# Shaping a nanobody against a bacterial sorting domain

A surface that mixes hydrophobic side chains, lysines and exposed backbone poses a compound chemical problem: a binder must cover the nonpolar groups without stranding the polar ones. Here that surface belongs to the secretion system C-terminal sorting domain-containing protein of Ornithobacterium rhinotracheale, and the binder is a nanobody. All structures and binding effects below are computed, and none has been measured.

Target sequence: MKKYLLVLLLAIAYMHAESFGDFQRSEAVGCQSFENKIDQDRVKLSPNPAVDSFKVYVEDGEEIKGITIYSILGSVVFNKEVSSKSKKSIEINISNLKKGKYLVKVFFADNSSEVKPLIKQ

Starting nanobody: QVQLAETGGGLVQPGGARTLSCAASESIFQFLLMGWYRQAPGKPRELVAEIFGGGVANYGDSLKGRFTISRDNAANTVNLQMNNLAPEDTALYYCNAIQFEGDGVYRYWGQGTQVTVSS

Predicted complex (target, then binder):
């Protein structure tokens, strides 16, 4: 009786640990690395908050290929392709956007991307 | 701290299906955007699918019609249903989440789960 109860309790604890505890420990070790927190400054948006327009300022040596603006609900409200030409800044007109928060996604020539919040006033 | 963990990877026969799950240590509704990226050996990481807090989904260009991203509120996961898998879908699949913080955003990554499609 005691043998089977102990084996059953160990099996339950093991299954629980695999589905939750081991995941947490693995993630804690992996998430301890700053790889899971990306603080990128390859572009800047100014002004922000913005009224009718803002500029995307590109850090030296960076080349962008596109800019997409999403509403917080996920609708694309602006999209611009910038094919292979290097620019220091890109002006974006948002006079048609409603007041609120938006996500600006900037695509780079190296196929990476960066996201920035935009506040429209 | 936010932690993301992927499950559901493994070996799959061509034409098979898989569901990947991304569990978060906090409510998935705290994130503006969650999604799946993949990276095959020697290739850049690419978007597979993403889903906004409001439920709108976007997909990578090469994946149209075969993959579906969804939320599972009861499990607190974001899932990727992959159908009709082919060898070119072999990759390490990463969960990703984006959260506003002040004037910036935080982007979180899981450690990845391998999907291997072999003949």
């Amino acid at each position: 009786m005691k043998k089977y109860l102990l084996v059953l309790l160990l099996a339950i604890a093991y299954m629980h640990a695999e589905s939750f505890g081991d995941f947490q420990r693995s993630e804690a070790v992996g998430c301890q690395s700053f790889e899971n927190k990306i603080d990128q400054d390859r572009v800047k948006l100014s002004p922000n908050p913005a009224v009718d327009s803002f500029k995307v300022y590109v850090e030296d040596g960076e080349e962008i290929k596109g800019i997409t603006i999403y509403s917080i609900l996920g609708s694309v409200v602006f999209n611009k392709e910038v094919s292979s030409k290097s620019k220091k800044s890109i002006e974006i007109n948002i006079s048609n956007l409603k007041k609120g928060k938006y996500l600006v996604k900037v695509f780079f020539a190296d196929n990476s991307s960066e996201v920035k919040p935009l506040i429209k006033q | 701290q936010v932690q993301l963990a992927e499950t559901g990877g493994g070996l799959v026969q061509p034409g098979g299906a898989r569901t990947l799950s991304c569990a978060a240590s906090e409510s998935i509704f705290q994130f503006l955007l969650m999604g799946w990226y993949r990276q095959a050996p020697g290739k850049p990481r690419e978007l597979v699918a993403e889903i906004f807090g409001g439920g709108v989904a976007n997909y990578g260009d090469s994946l149209k019609g075969r993959f579906t991203i969804s939320r599972d509120n009861a499990a607190n996961t974001v899932n990727l249903q992959m159908n009709n898998l082919a060898p070119e879908d072999t990759a390490l699949y990463y969960c990703n989440a984006i959260q506003f913080e002040g004037d910036g955003v935080y982007r979180y990554w899981g450690q990845g789960t391998q999907v291997t499609v072999s003949s």

Numbering is sequential along each chain, not by an antibody scheme. Initially, binder Phe52 and Val56 in CDR2 rest on the target loop around Gly74, while binder Glu50 forms a salt bridge with target Lys105. CDR3 lies against the target strand bearing Val115 and Pro117.

## CDR2 at the target loop

The first design introduces G54S where the binder's glycine only grazes target Leu73. It outperforms the start in silico and becomes the running best. Serine rests against Leu73 and hydrogen-bonds to its backbone, probably supplying a polar anchor that glycine lacks.

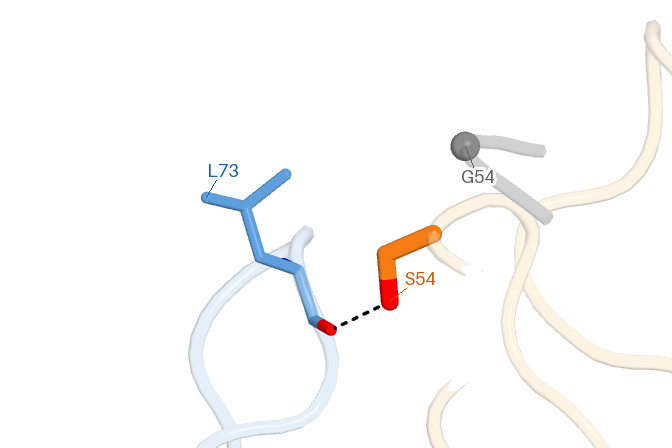
G54S beside target Leu73, with the old residue gray, the new orange and the target blue. Here and below, any dashes link polar atoms that lie close in one sampled model; the description keeps to bonds found in a majority of the models.

S54D replaces that hydrogen-bonding serine with aspartate. The predicted effect is negative, so serine stays. Aspartate merely brushes target Gly74 and Ser75, and new framework hydrogen bonds in the shifted pose do not compensate. A likely cause is that a carboxylate cannot donate a hydrogen bond as a hydroxyl can.

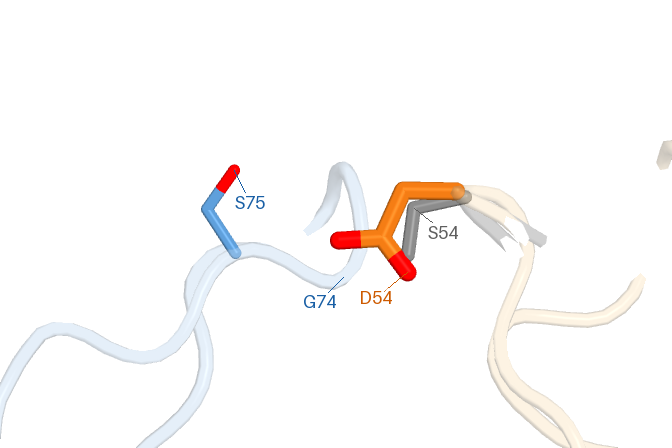
S54D near target Gly74 and Ser75, with the old binder overlaid on the new pose.

## The CDR3 base and CDR1

Binder Tyr108, which lightly touches target Glu35, becomes threonine in Y108T. Predicted binding is essentially unchanged, and tyrosine is retained. Threonine settles against target Asn36, apparently exchanging one minor contact for another.

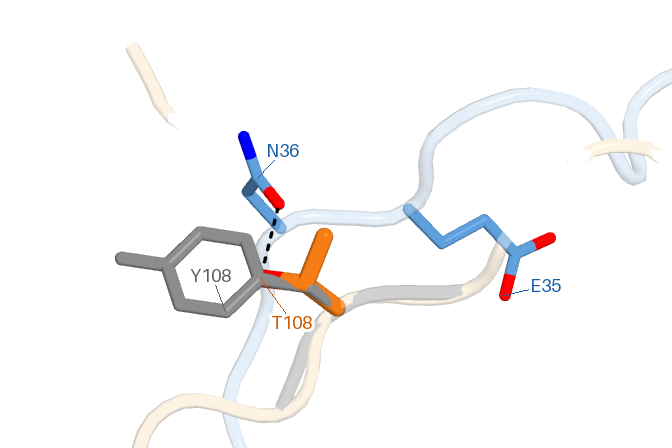
Y108T with target Glu35 and Asn36, the binders superimposed.

In CDR1, L32R replaces a leucine lying against target Ile72 and Leu103. The calculation disfavors it. No reliable placement of the binder emerges, so the explanation is tentative: a charged group may be ill suited to these hydrophobic neighbors.

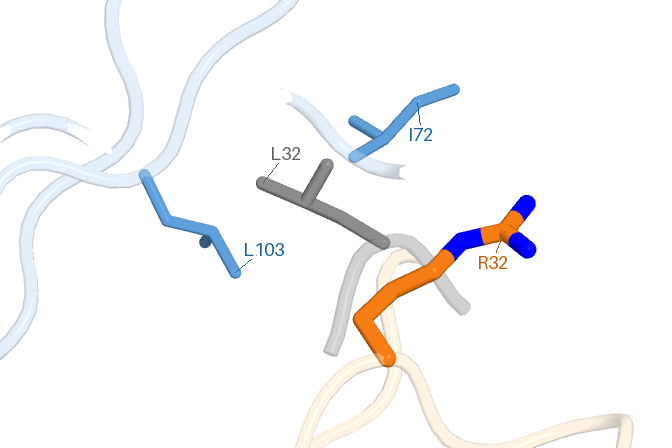
L32R with target Ile72 and Leu103.

L32Y offers the same two target residues an aromatic ring. This design is a poorer predicted binder than the running best, and leucine remains. Tyrosine keeps target Ile72 but loses Leu103, while binder Ile98 leaves target Val115, suggesting that the bulkier ring displaces the binder.

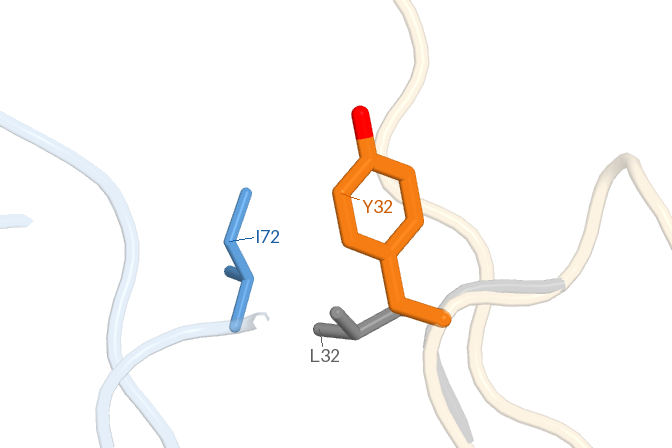
L32Y beside target Ile72, the binders superimposed.

## CDR3 along the target strand

G104P alters a binder glycine that skims target Pro117. It underperforms in silico and is dropped. Proline finds no lasting contact, and binder Gly102 loses its backbone hydrogen bond to target Lys101. The ring may restrict the loop to a less suitable shape.

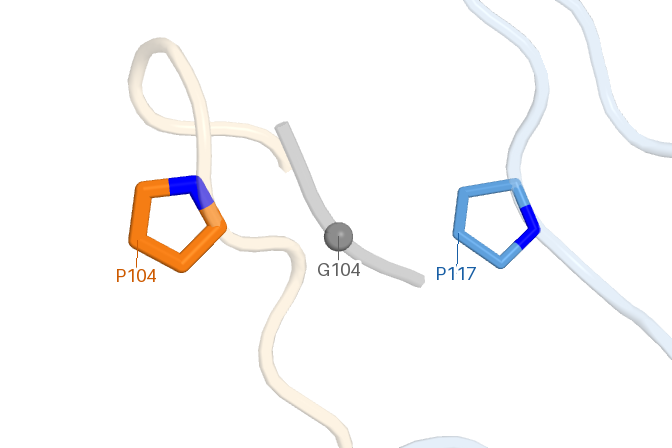
G104P near target Pro117.

Binder Arg107 leans on target Val115, and R107K exchanges it for another cation. The calculation shows no clear preference, so arginine stays. Lysine forms a salt bridge with target Asp39, which plausibly offsets the contact it gives up.

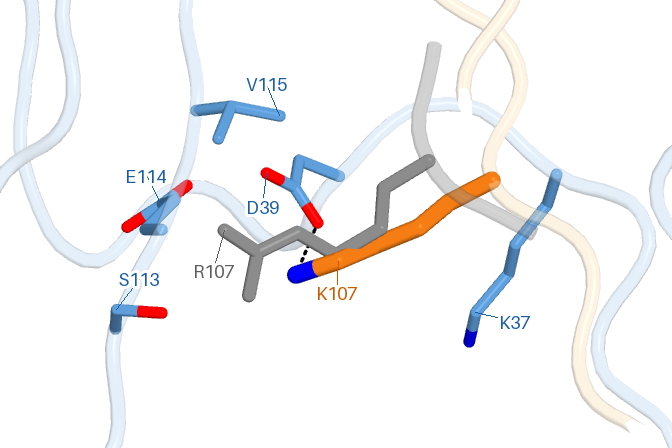
R107K among target Lys37, Asp39, Ser113, Glu114 and Val115.

V105L lengthens a binder side chain seated on target Leu103 and Pro117. The design is predicted to bind much more tightly and becomes the running best. Leucine keeps both partners and adds target Val115 and Lys116, although binder Ile98 relinquishes Val115. Its extra reach probably fills this largely nonpolar patch more completely.

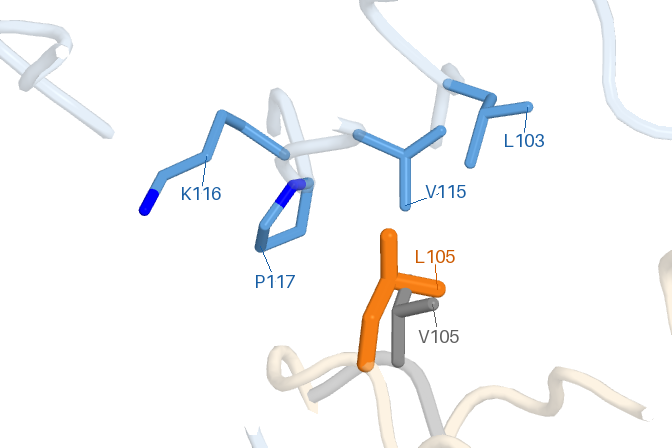
V105L with target Leu103, Val115, Lys116 and Pro117.

L105F puts a ring in place of leucine on that patch. The predicted effect is strongly negative, and leucine is kept. Phenylalanine still meets target Val115, Lys116 and Pro117 but loses Leu103, suggesting that shape matters here as well as hydrophobicity.

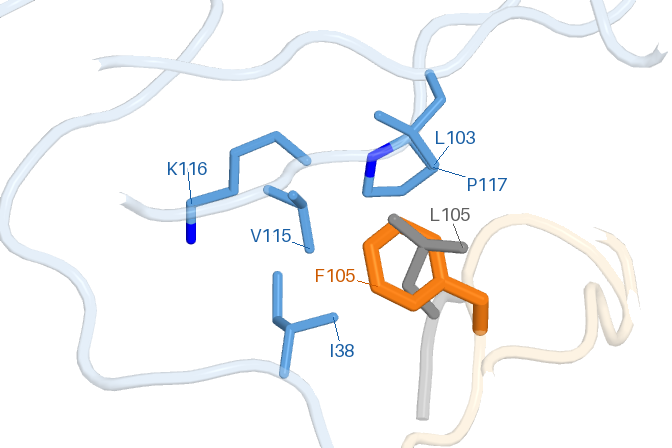
L105F with target Ile38, Leu103, Val115, Lys116 and Pro117.

G104D places a charge at the binder glycine that brushes target Pro117. Predicted binding holds level, and the mutation is not adopted. Aspartate makes no persistent contact. Its tolerance suggests that proline's difficulty lies in backbone constraint rather than in having a side chain.

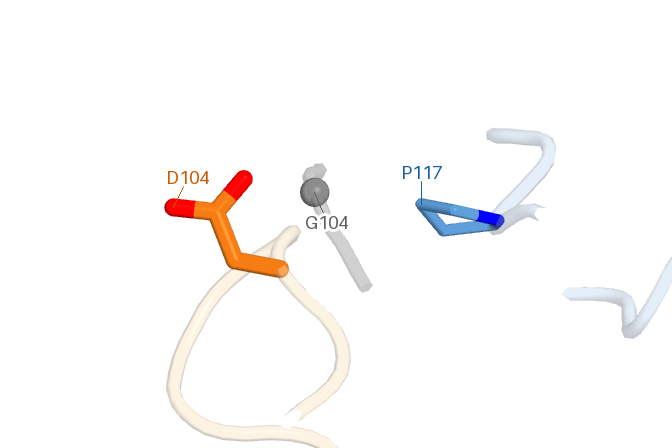
G104D near target Pro117.

## Contacts across the three loops

I28S changes a CDR1 isoleucine that has no stable contact with the target. The result is a better predicted binder, so the mutation joins G54S and V105L in the running best. Serine has no steady partner either, but the pose moves: binder Phe31 reaches target Ile72 and Leu73, and binder Ser54 adds a main-chain hydrogen bond with Leu73. Meanwhile, binder Leu32 leaves target Ile72 and Leu103, and binder Asp103 leaves target Ile119. The benefit appears indirect, perhaps arising from a rearranged CDR1.

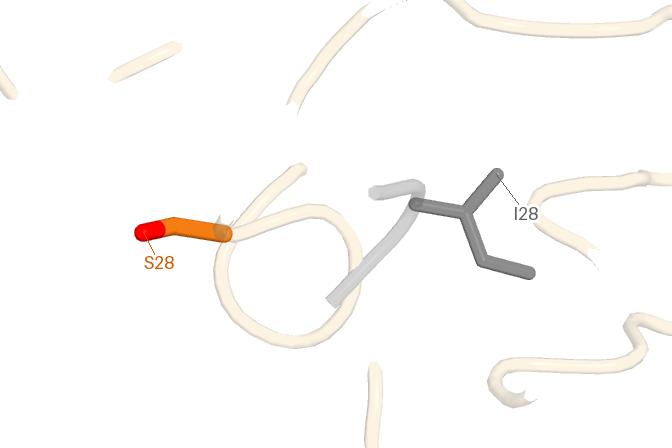
I28S with the binders superimposed and no target residue near enough to draw.

Binder Arg107 now rests on target Ile38 and hydrogen-bonds through its backbone to target Asn36. R107T shortens it and removes its charge. The calculation strongly disfavors the mutation, which is discarded. Threonine has no consistent partner, and the framework gains contacts while the newly acquired interactions of binder Phe31 and Ser54 disappear. A long cationic side chain may help hold the whole orientation.

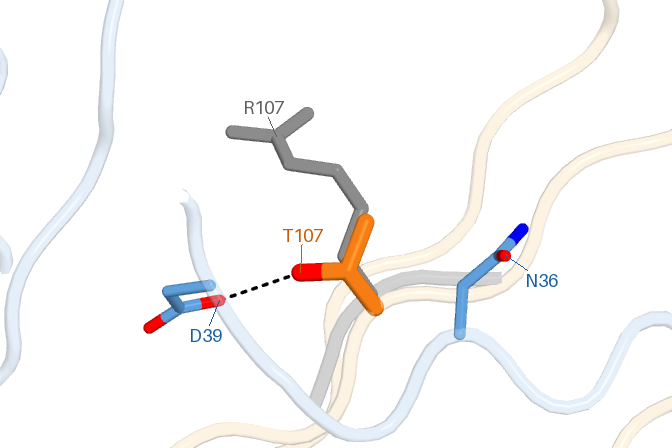
R107T with target Asn36 and Asp39, the binders superimposed.

L105K replaces the binder leucine that covers the strand patch and now also contacts target Ile38, pairing with its backbone. This design is predicted to bind far more weakly and is set aside. Its placement is too uncertain to assign contacts, but burying a charge among nonpolar groups would likely be costly.

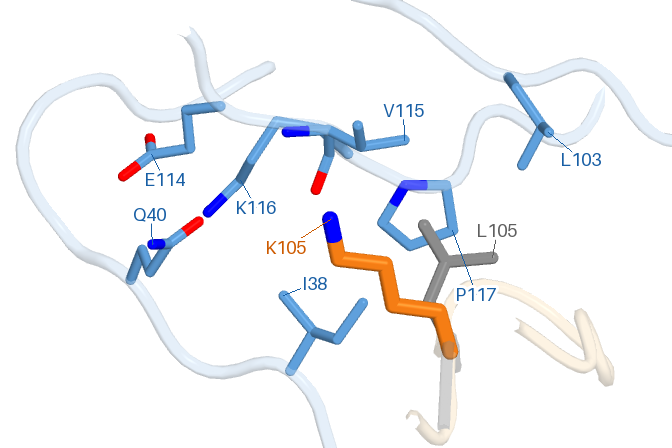
L105K laid onto the earlier pose, with target residues including Ile38, Leu103, Val115 and Pro117.

In CDR2, V56A trims a valine resting on target Gly74. The predicted effect is neutral, and valine stays. Alanine only grazes Gly74, while binder Leu33 gains contact with target Leu103. Valine's extra bulk seems dispensable.

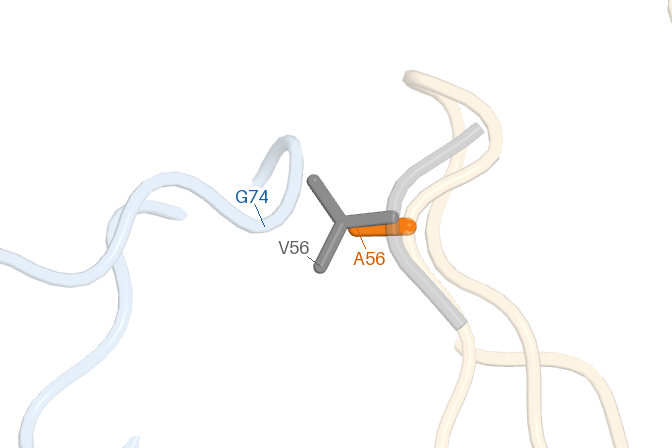
V56A beside target Gly74.

G102E adds an acidic side chain where CDR3 lightly touches target Lys101 and Ile119. It underperforms the running best in silico and is not kept. Glutamate brushes Ile119 without forming a salt bridge to Lys101. Binder Phe100 trades target Leu118 for Leu103, and the backbone of binder Asp103 bonds to target Lys37. Losing glycine's flexibility may reshape the loop unfavorably.

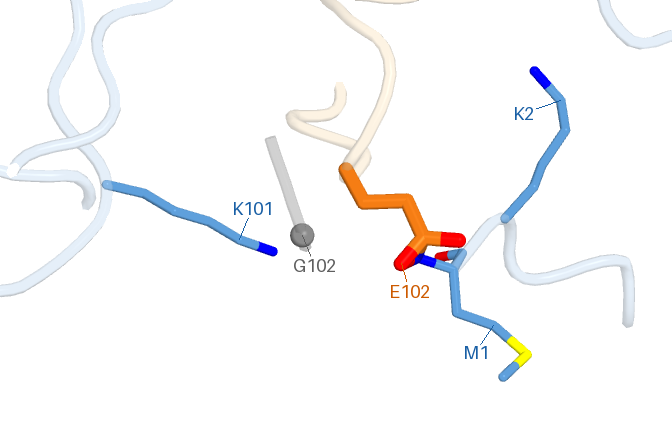
G102E with target Met1, Lys2 and Lys101.

Binder Gln30, in glancing contact with target Leu73, becomes hydrophobic in Q30I. The two designs perform alike in silico, so glutamine remains. Isoleucine sits against Leu73, but binder Arg107 and Tyr108 lose their interactions with target Asn36, possibly cancelling the gain.

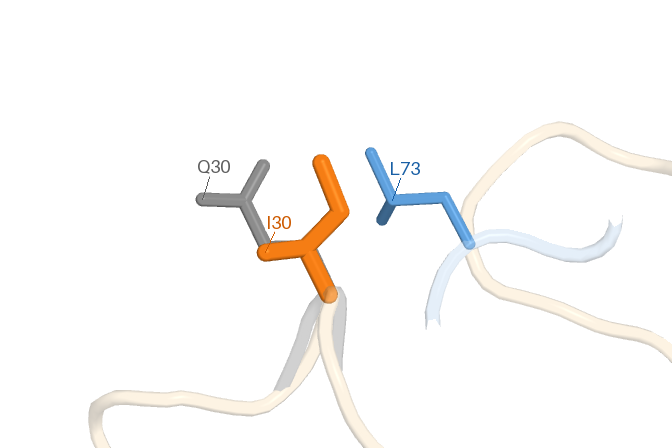
Q30I beside target Leu73, the binders superimposed.

R107E reverses the charge of the binder arginine that engages target Asn36 and Ile38. It yields a much poorer predicted binder, and arginine is retained. Glutamate only skims target Glu35, Lys37 and Val115, and contacts elsewhere change as they do with threonine. Since lysine is tolerated in an earlier design, positive charge probably matters, perhaps because target Asp39 lies nearby.

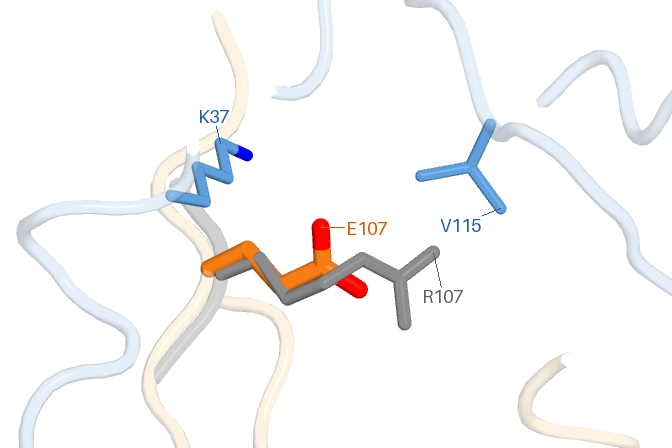
R107E with target Lys37 and Val115, the binders superimposed.

Y106L removes a binder ring lying across target Ser33, Asn36 and Lys37. Predicted binding scarcely changes, and tyrosine stays. Leucine makes no stable contact, and binder Arg107 loses its hydrogen bonds to target Asn36. Binder Leu33 and Phe100 both reach target Leu103, which may compensate.

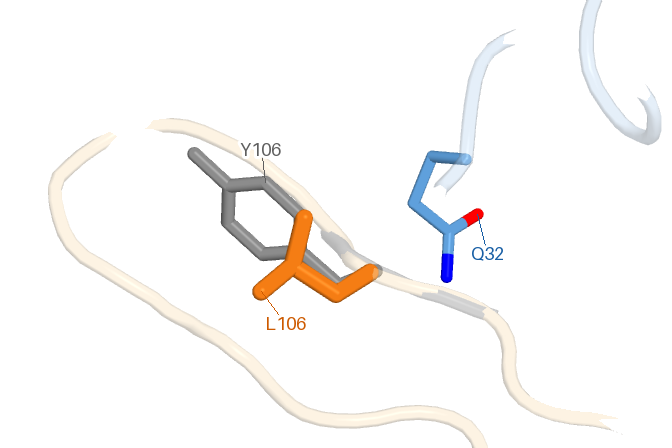
Y106L with target Gln32, the binders superimposed.

## The assembled interface

The overall best design carries I28S, G54S and V105L. It is predicted to bind far more tightly than the start, and its interface is modelled with confidence.

Final sequence: QVQLAETGGGLVQPGGARTLSCAASESSFQFLLMGWYRQAPGKPRELVAEIFGSGVANYGDSLKGRFTISRDNAANTVNLQMNNLAPEDTALYYCNAIQFEGDGLYRYWGQGTQVTVSS

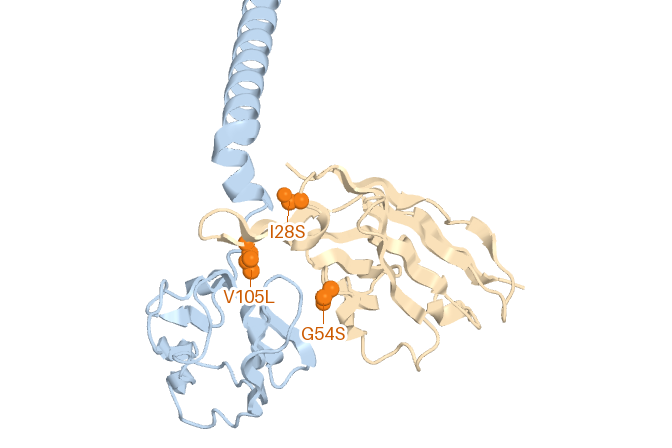
The final complex, with the target pale blue, the binder pale orange and the mutated side chains as orange spheres.

The predictions favor a binder that holds both the target's strand patch and its loop. On the patch, binder position 105 calls for a medium aliphatic side chain, with leucine spanning target Ile38, Leu103 and Val115 through Pro117. At the loop, binder position 54 suits a small hydrogen-bond donor facing the backbone of target Leu73. Binder position 107 appears to need a long cation, and serine is preferred to isoleucine at 28, probably for indirect reasons. Binder Phe31, Phe52, Phe100 and the Glu50 salt bridge also furnish the modelled interface, although no mutation tests them.

Binder positions 30, 56, 106 and 108 tolerate the substitutions tried, without predicted gain. The calculations advise against phenylalanine or lysine at 105 and threonine or glutamate at 107 above all, and also against aspartate at 54, arginine or tyrosine at 32, glutamate at 102 and proline at 104.